Recognition of a bacterial ASCH domain-containing protein by a nanobody

The surface that the nanobody covered on its target, a bacterial ASCH domain-containing protein, comprised a short loop and, from farther along the chain, a helix with the loop following it. Alanine and glycine made up much of this patch, interspersed with charged side chains.

Target sequence: MTHTPPDPAGHKRHRPYRFGWYGDAGMGETLIQLILDGRKTASACPASEPEDIRAGETLVLIDKAGRERGRILVTRIETRRFDGFEAGLEGELGLPLERFREMFAAAEGRAPRPDEPMRVTHFELLP

Starting nanobody: EVQLVESGGGVVQPGGSLRLSCVASRIDIRNHIMAWYRQTPGNQRDWLATINDVGITGYADSVKGRFTVSRDNAKNTVYLQMNSLRPEDTALYYCRDVNDDYWGQGTLVTVSS

This is the structural model for those sequences.
Amino acid sequence: MTHTPPDPAGHKRHRPYRFGWYGDAGMGETLIQLILDGRKTASACPASEPEDIRAGETLVLIDKAGRERGRILVTRIETRRFDGFEAGLEGELGLPLERFREMFAAAEGRAPRPDEPMRVTHFELLP
Amino acid sequence: EVQLVESGGGVVQPGGSLRLSCVASRIDIRNHIMAWYRQTPGNQRDWLATINDVGITGYADSVKGRFTVSRDNAKNTVYLQMNSLRPEDTALYYCRDVNDDYWGQGTLVTVSS
């Protein structure tokens, strides 16, 4: 683990966490706004995608243009089957499950499998 | 009033082809994610295909390789080319605006010998 001394310019080792990509039709901005409004406290992706985010890590939210939009603290990371996404996770995702399915299909080009392992990253917005 | 109007459905033999169109009115779809669904009686609507605002597409396994979604933004229109049709493709086909949560009225496709 790398020790980071104080940075007078505010530059940090906090990694960017992007919402917004080519062809997203504004979906990334909608997700960012849900986070900033306190309506979204989790994100999910296929567990097969490489990721090294850890609980306790602070991430810098950035939009498609690379603009800083806020900061989040990762509170918990779990793996859950897609068919285990219950109404409770909809609240944390900030979306009804059917909307999550549509956005997943748009991003991944396929439907999620019912037994597909999904990495769920839980977070809270920092002041 | 915003409307999505599907057309091009009909009766076709197995192995045949159909091209569906979805014309949007009173909404500009060029920056929207658009999708096709189908529904058989007594079942939920099944996702078939999605096309994003820059033309990147995705497909359900049941139709991959046989169906092609496309768009013509100048005509405010989305298409579904359906090839190698099978009797199980018989359904009501719907166009959907994913961004604004609109559905079309549906167009019926019947595949029978």
């Amino acid at each position: 683990m790398t020790h980071t001394p104080p940075d007078p310019a505010g530059h940090k080792r906090h990694r960017p966490y992007r919402f917004g990509w080519y062809g997203d039709a504004g979906m990334g901005e909608t997700l960012i706004q849900l986070i900033l409004d306190g309506r979204k406290t989790a994100s999910a992706c296929p567990a097969s995608e490489p990721e090294d985010i850890r609980a306790g890590e602070t991430l810098v939210l950035i939009d498609k243009a690379g603009r800083e939009r806020g900061r989040i603290l990762v509170t918990r990371i779990e793996t859950r089957r897609f068919d285990g996404f219950e109404a409770g996770l909809e609240g944390e995702l900030g979306l009804p499950l059917e909307r999550f399915r549509e956005m997943f299909a748009a991003a991944e080009g396929r439907a999620p499998r019912p037994d597909e392992p999904m990495r769920v990253t839980h977070f809270e917005l920092l002041p | 009033e915003v409307q999505l109007v599907e057309s091009g459905g009909g009766v076709v033999q197995p192995g045949g082809s159909l091209r569906l169109s979805c014309v949007a009115s009173r909404i500009d779809i060029r920056n929207h994610i658009m999708a096709w669904y189908r529904q058989t009686p007594g079942n939920q609507r099944d996702w078939l295909a999605t096309i994003n605002d820059v033309g990147i597409t995705g497909y359900a396994d049941s139709v991959k390789g046989r169906f092609t979604v496309s768009r013509d933004n100048a005509k405010n229109t989305v298409y579904l080319q359906m090839n190698s049709l099978r009797p199980e493709d018989t359904a009501l086909y719907y166009c959907r605006d994913v961004n604004d949560d609109y559905w079309g009225q549906g167009t019926l496709v019947t595949v029978s010998s």

All structures and binding outcomes described here were computed rather than measured. Residues are numbered sequentially along each chain, without an antibody numbering scheme.

Initially, the binder's CDR2 lay against target Tyr22, Gly23 and Ala25 and reached Ala106 and Gly109. CDR3 faced target Arg99 and Glu102 on the helix, with CDR1 and the framework supplying further contacts. Each step altered the best design so far, called the parent.

1. V54F/T57E changed two CDR2 residues: Val54, which rested against target Tyr22 and Gly23, and Thr57, which grazed target Gly109. The mutant was predicted to be affinity-reducing and was set aside. The binder adopted a different pose, with Phe54 against the target's Arg54 and Glu57 lacking a steady partner. The ring may have been too large for the original site, but the changes were not separated.

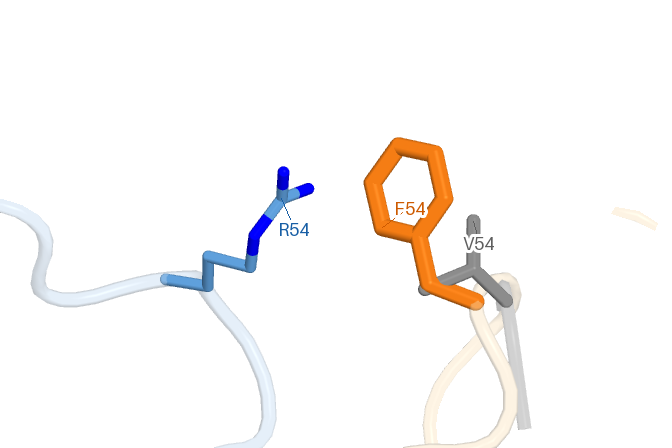
V54F beside target Arg54, with the old binder laid onto the new pose, the old side chain in gray, the new in orange and the target's residues in blue. These views use one predicted model apiece and draw its polar contacts as dashes; the description keeps to bonds found in a majority of the models.

2. V54K placed a long, charged side chain at the same contact with target Tyr22 and Gly23. The model expected binding to fall sharply, and valine stayed. No reliable pose emerged, possibly because lysine suited this site less than a compact, nonpolar group did.

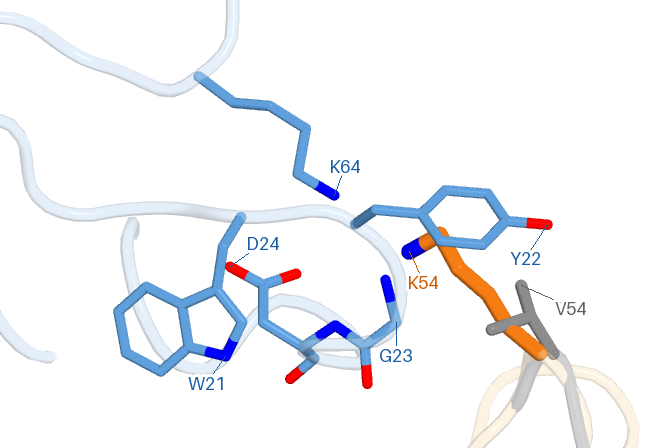
V54K laid onto the parent's pose, near target Trp21 through Asp24 and Lys64.

3. G58R replaced a CDR2 glycine that lightly touched target Gly109. Carrying it, the binder was severely impaired in predicted binding, so the parent remained. The complex could not be modelled with confidence. Neighbouring binder Tyr59 had formed a backbone-to-backbone hydrogen bond with Gly109, and so close an approach probably left little room for arginine.

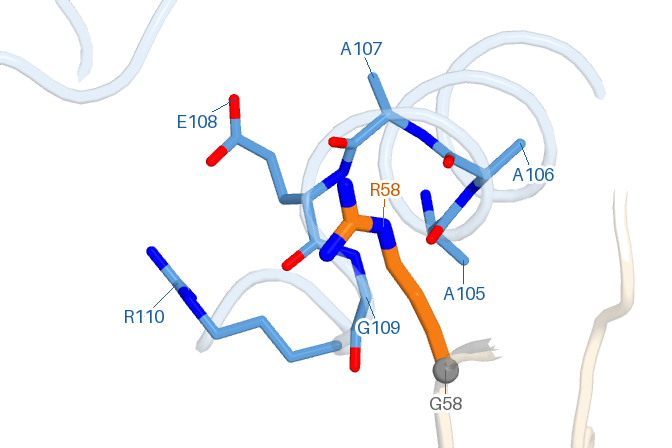
G58R laid onto the parent's pose, with target Ala105 through Arg110.

4. N99T altered the CDR3 asparagine that hydrogen-bonded to the backbone of target Ala25. With it, the binder's modelled hold loosened greatly, and the change was dropped. No dependable pose was found. Threonine can also donate a hydrogen bond, but its shorter side chain may not have reached.

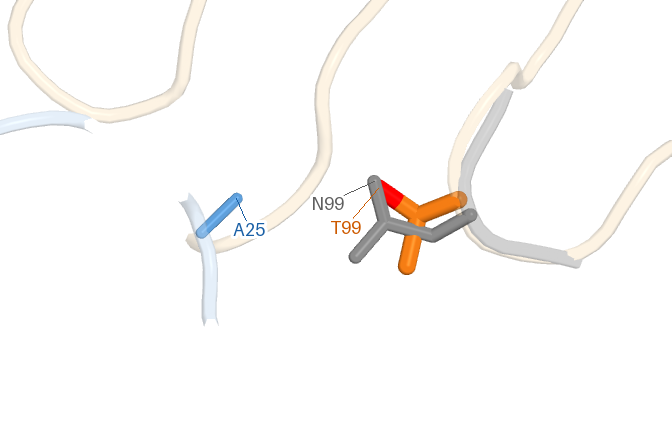
N99T laid onto the parent's pose, beside target Ala25.

5. N31L/V54I changed CDR1 Asn31, which skimmed target Ala25, and added a carbon to Val54 against target Tyr22 and Gly23. Prediction classed the mutant as strongly affinity-reducing, and neither change was kept. Its placement was uncertain, and either crowding at binder position 54 or lost polarity at 31 could have been responsible.

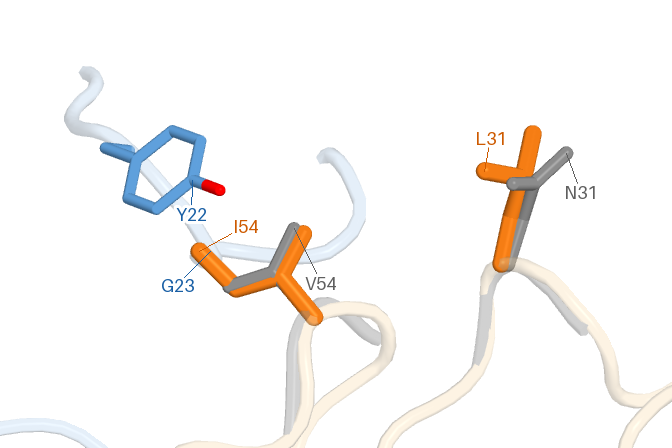
N31L/V54I laid onto the parent's pose, with target Tyr22 and Gly23.

6. V54A trimmed the valine lying against target Tyr22 and Gly23 to a methyl group. The model expected a steep fall in binding, and the parent stood. No convincing pose remained. Together with the lysine result, this suggested that the site needed the nonpolar surface valine supplied.

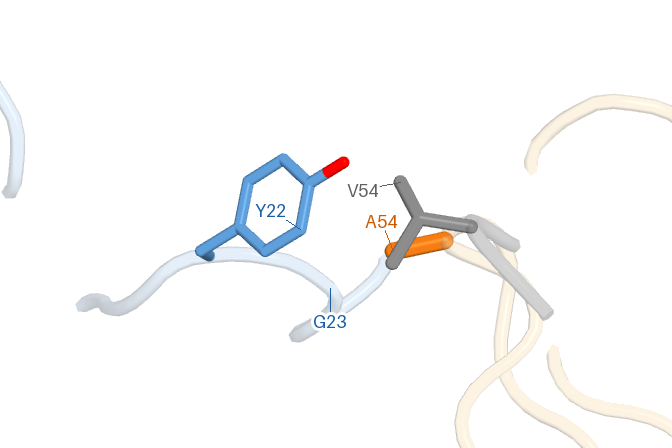
V54A laid onto the parent's pose, with target Tyr22 and Gly23.

7. T50M lengthened the CDR2 residue resting on target Ala106. Carrying it, the binder was essentially unchanged in predicted binding, so threonine was retained. Met50 touched target Ala105 as well as Ala106; the added packing may have been offset by the cost of ordering a flexible side chain.

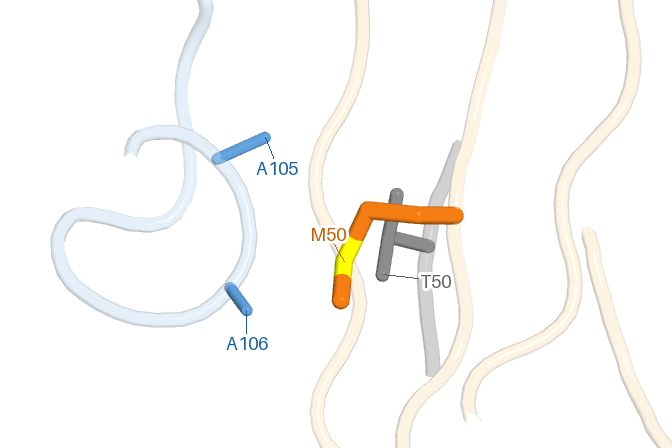
T50M with target Ala105 and Ala106.

8. G58L introduced a branched hydrocarbon where the binder's glycine grazed target Gly109. The computed hold on the target became far looser, and glycine stayed. As with arginine, no trustworthy pose resulted, which pointed to bulk or backbone geometry rather than charge.

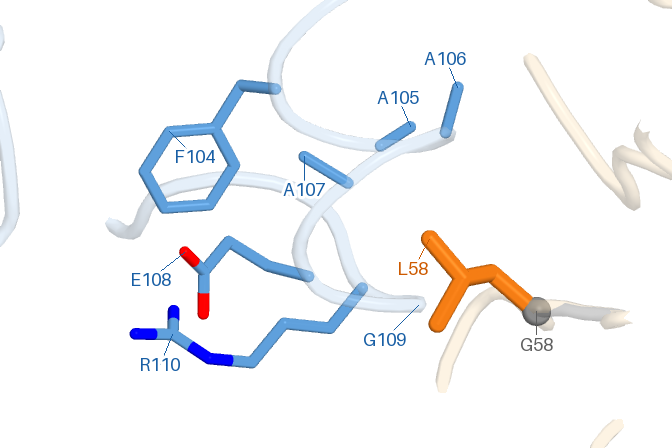
G58L laid onto the parent's pose, with target Phe104 through Arg110.

9. V98P changed the CDR3 valine that leaned on target Glu102 and hydrogen-bonded through its backbone to target Arg99. The mutant was computed to be strongly affinity-reducing and was discarded. It could not be placed confidently. Proline restricts the backbone and lacks an amide hydrogen, so it may have distorted the loop.

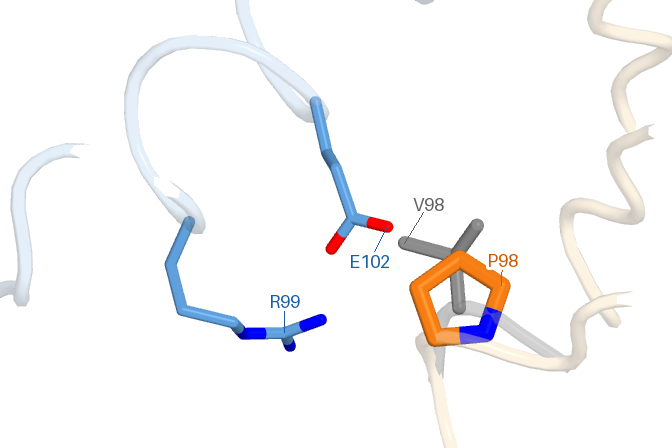
V98P laid onto the parent's pose, with target Arg99 and Glu102.

10. R96P removed the CDR3 arginine that lay against target Glu102 and formed a salt bridge with it, close to the like charge of target Arg99. Binding was expected to fall greatly, and the parent was kept. No reliable pose survived, plausibly reflecting both the lost charge and the constrained backbone.

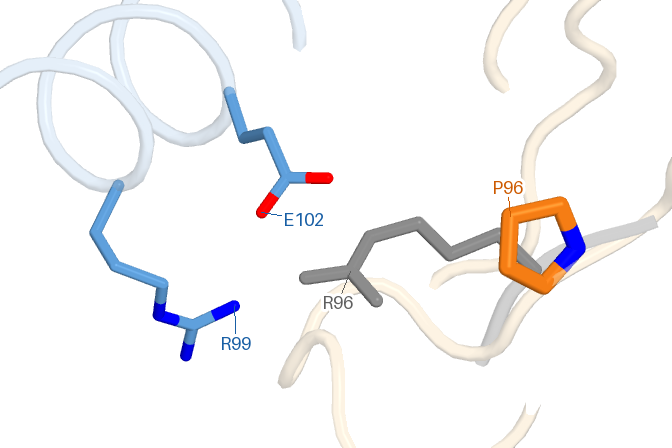
R96P laid onto the parent's pose, with target Arg99 and Glu102.

11. R96K exchanged the same arginine, paired with target Glu102 and near target Arg99, for lysine. Carrying it, the binder was improved in predicted binding and became the parent. Lys96 kept the packing and salt bridge, though it remained close to Arg99. Binder Asp101 now met Arg99 in a new salt bridge, despite approaching the like charge of Glu102. The smaller charged group of lysine may have made room for this second pair.

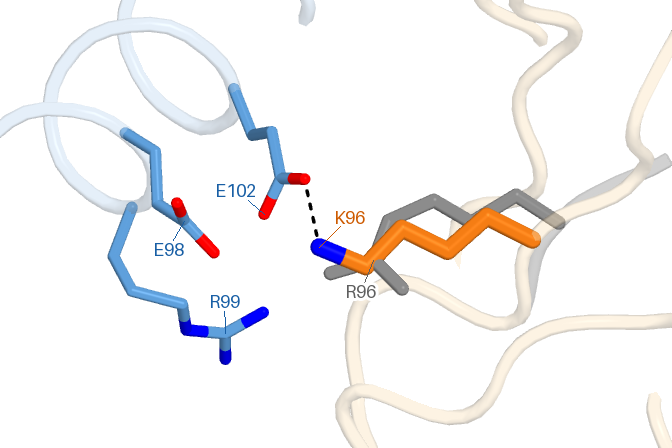
R96K with target Glu98, Arg99 and Glu102.

12. I56F substituted an aromatic ring for the CDR2 isoleucine touching target Tyr22. With it, the predicted hold tightened, and the change was carried forward. Phe56 had no steady partner on the target in this model, so the contacts did not explain the gain.

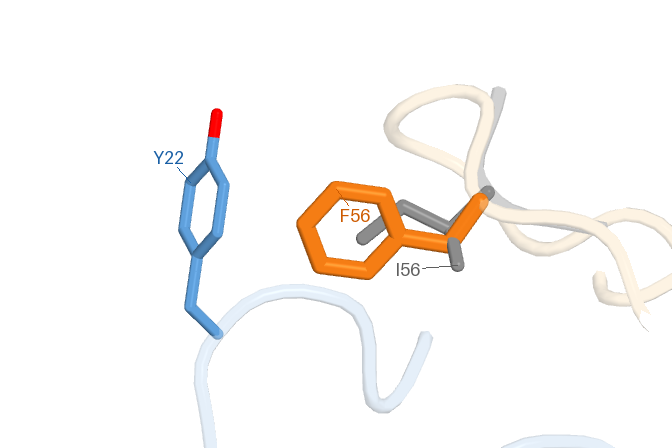
I56F with target Tyr22.

13. G58L, now in the parent bearing I56F/R96K, again replaced the glycine bordering target Gly109. The mutant was predicted to be strongly affinity-reducing and was not kept. Its pose was again uncertain, suggesting that the intervening changes had opened no space here.

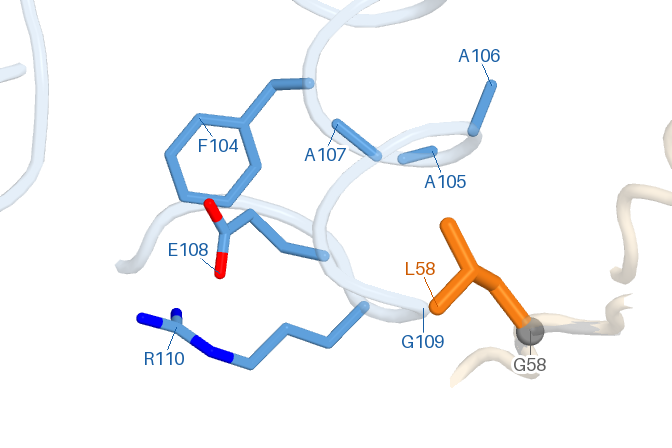
G58L laid onto the updated parent's pose, with target Phe104 through Arg110.

14. V98Y enlarged the CDR3 valine whose side chain met target Glu102 and whose backbone bonded to target Arg99. The model expected binding to fall steeply, and valine remained. No confident arrangement was found, perhaps because the rigid ring could not fit beside the helix.

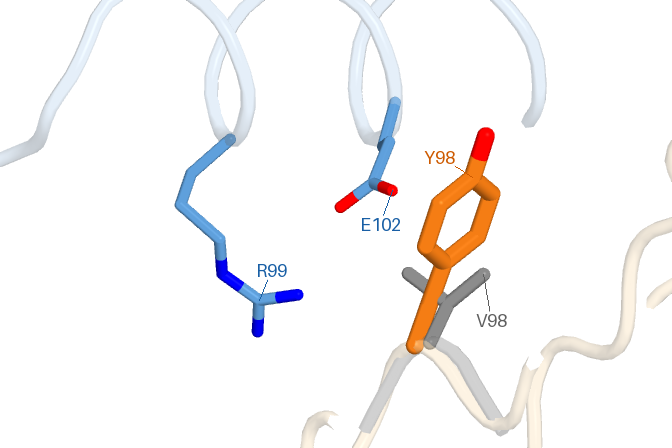
V98Y laid onto the parent's pose, with target Arg99 and Glu102.

15. D53N/T57K neutralized CDR2 Asp53, which lay on target Gly23 and Ala25, and put a positive charge in place of Thr57, which brushed target Gly109. Carrying both, the binder was improved in computed binding and became the parent. Asn53 and Lys57 kept their predecessors' contacts. Reduced repulsion from nearby acidic residues, such as target Asp24, was a possible reason, but neither change was tested alone.

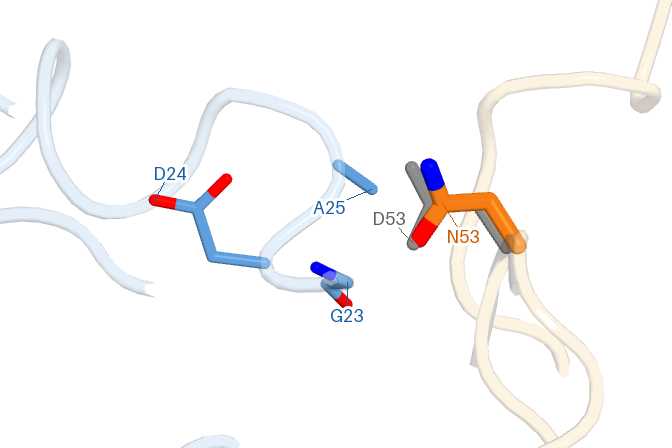
D53N with target Gly23, Asp24 and Ala25.

16. F56P replaced the CDR2 phenylalanine, which in this parent rested against target Glu108 and Gly109. With proline, the modelled hold loosened greatly, and phenylalanine was retained. The variant had no dependable pose; it probably lost the ring's packing and may also have strained the backbone.

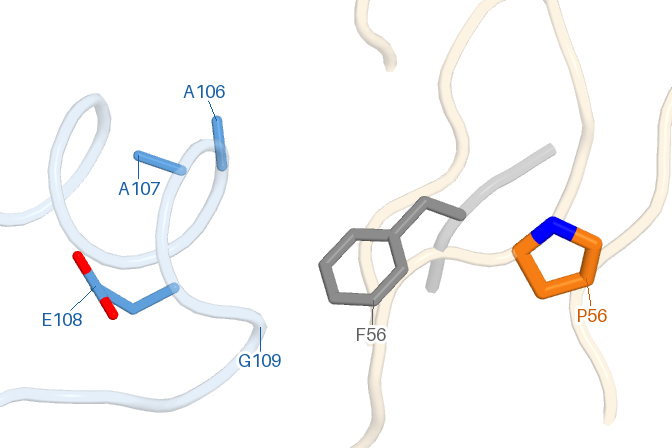
F56P laid onto the parent's pose, with target Ala106 through Gly109.

17. N31Y put an aromatic side chain where the CDR1 asparagine grazed target Ala25. Prediction classed the mutant as strongly affinity-reducing, and it was dropped. Tyr31 still only skimmed Ala25, while binder Ile33 gained contact with target Asp24. These contacts did not account for the loss.

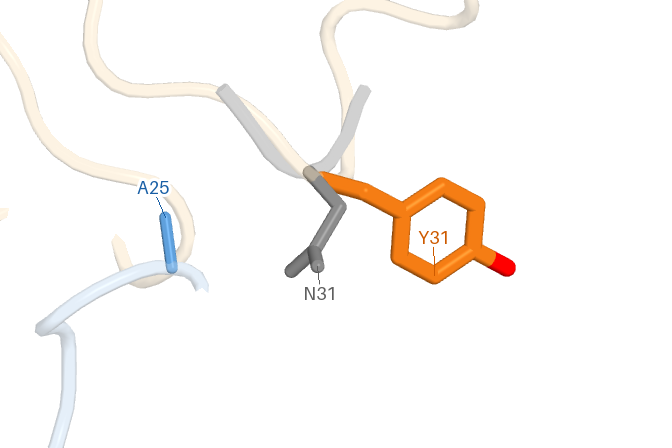
N31Y with target Ala25.

18. K57R/V98L changed CDR2 Lys57, in light contact with target Gly109, and CDR3 Val98, which engaged target Arg99 and Glu102. The model expected binding to fall, and the parent stood. Leu98 preserved valine's contacts, Arg57 had no steady partner, and binder Ile33 gained packing against target Asp24 and Met27. However, binder Asp101 lost its salt bridge to target Arg99. That loss may have outweighed the new packing, though it could not be assigned to either change.

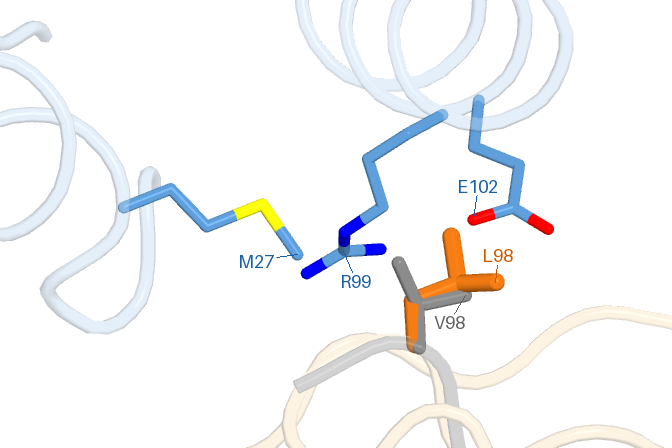
V98L with target Met27, Arg99 and Glu102.

The best design was that of step 15, which carried D53N/I56F/T57K/R96K. It had a confidently modelled interface and was predicted to bind far better than the starting nanobody.

Final sequence: EVQLVESGGGVVQPGGSLRLSCVASRIDIRNHIMAWYRQTPGNQRDWLATINNVGFKGYADSVKGRFTVSRDNAKNTVYLQMNSLRPEDTALYYCKDVNDDYWGQGTLVTVSS

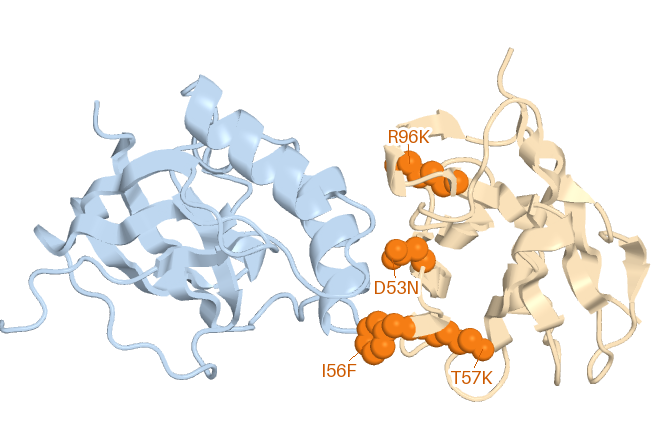
The whole final complex, with the target in pale blue, the binder in pale orange and the side chains that differ from the start as orange spheres.

At the target's helix, the predictions favored complementary charges: binder Lys96 opposite target Glu102, and binder Asp101 opposite target Arg99, with the binder's compact Val98 alongside. From the framework, Tyr37 hydrogen-bonded to Glu102, and Trp47 covered target Ala105, Arg110 and Ala111. These two were never varied, nor were binder Ile33, on target Ala25 and Ala106, and binder Tyr59, bonded to target Gly109. Binder position 50 accepted threonine or methionine.

Against the loop from target Tyr22 to Ala25, the predictions favored modest side chains, with valine at binder position 54 and asparagine at 99, which, like the unvaried Asn52, bonded to the target's backbone. They also favored binder Phe56, Gly58, and Asn53 together with Lys57. The changes to avoid in the binder were bulk at 58, tyrosine at 31 or 98, alanine or lysine at 54, threonine at 99, and proline at 56, 96 or 98. Additional contacts alone were no assurance of better predicted binding.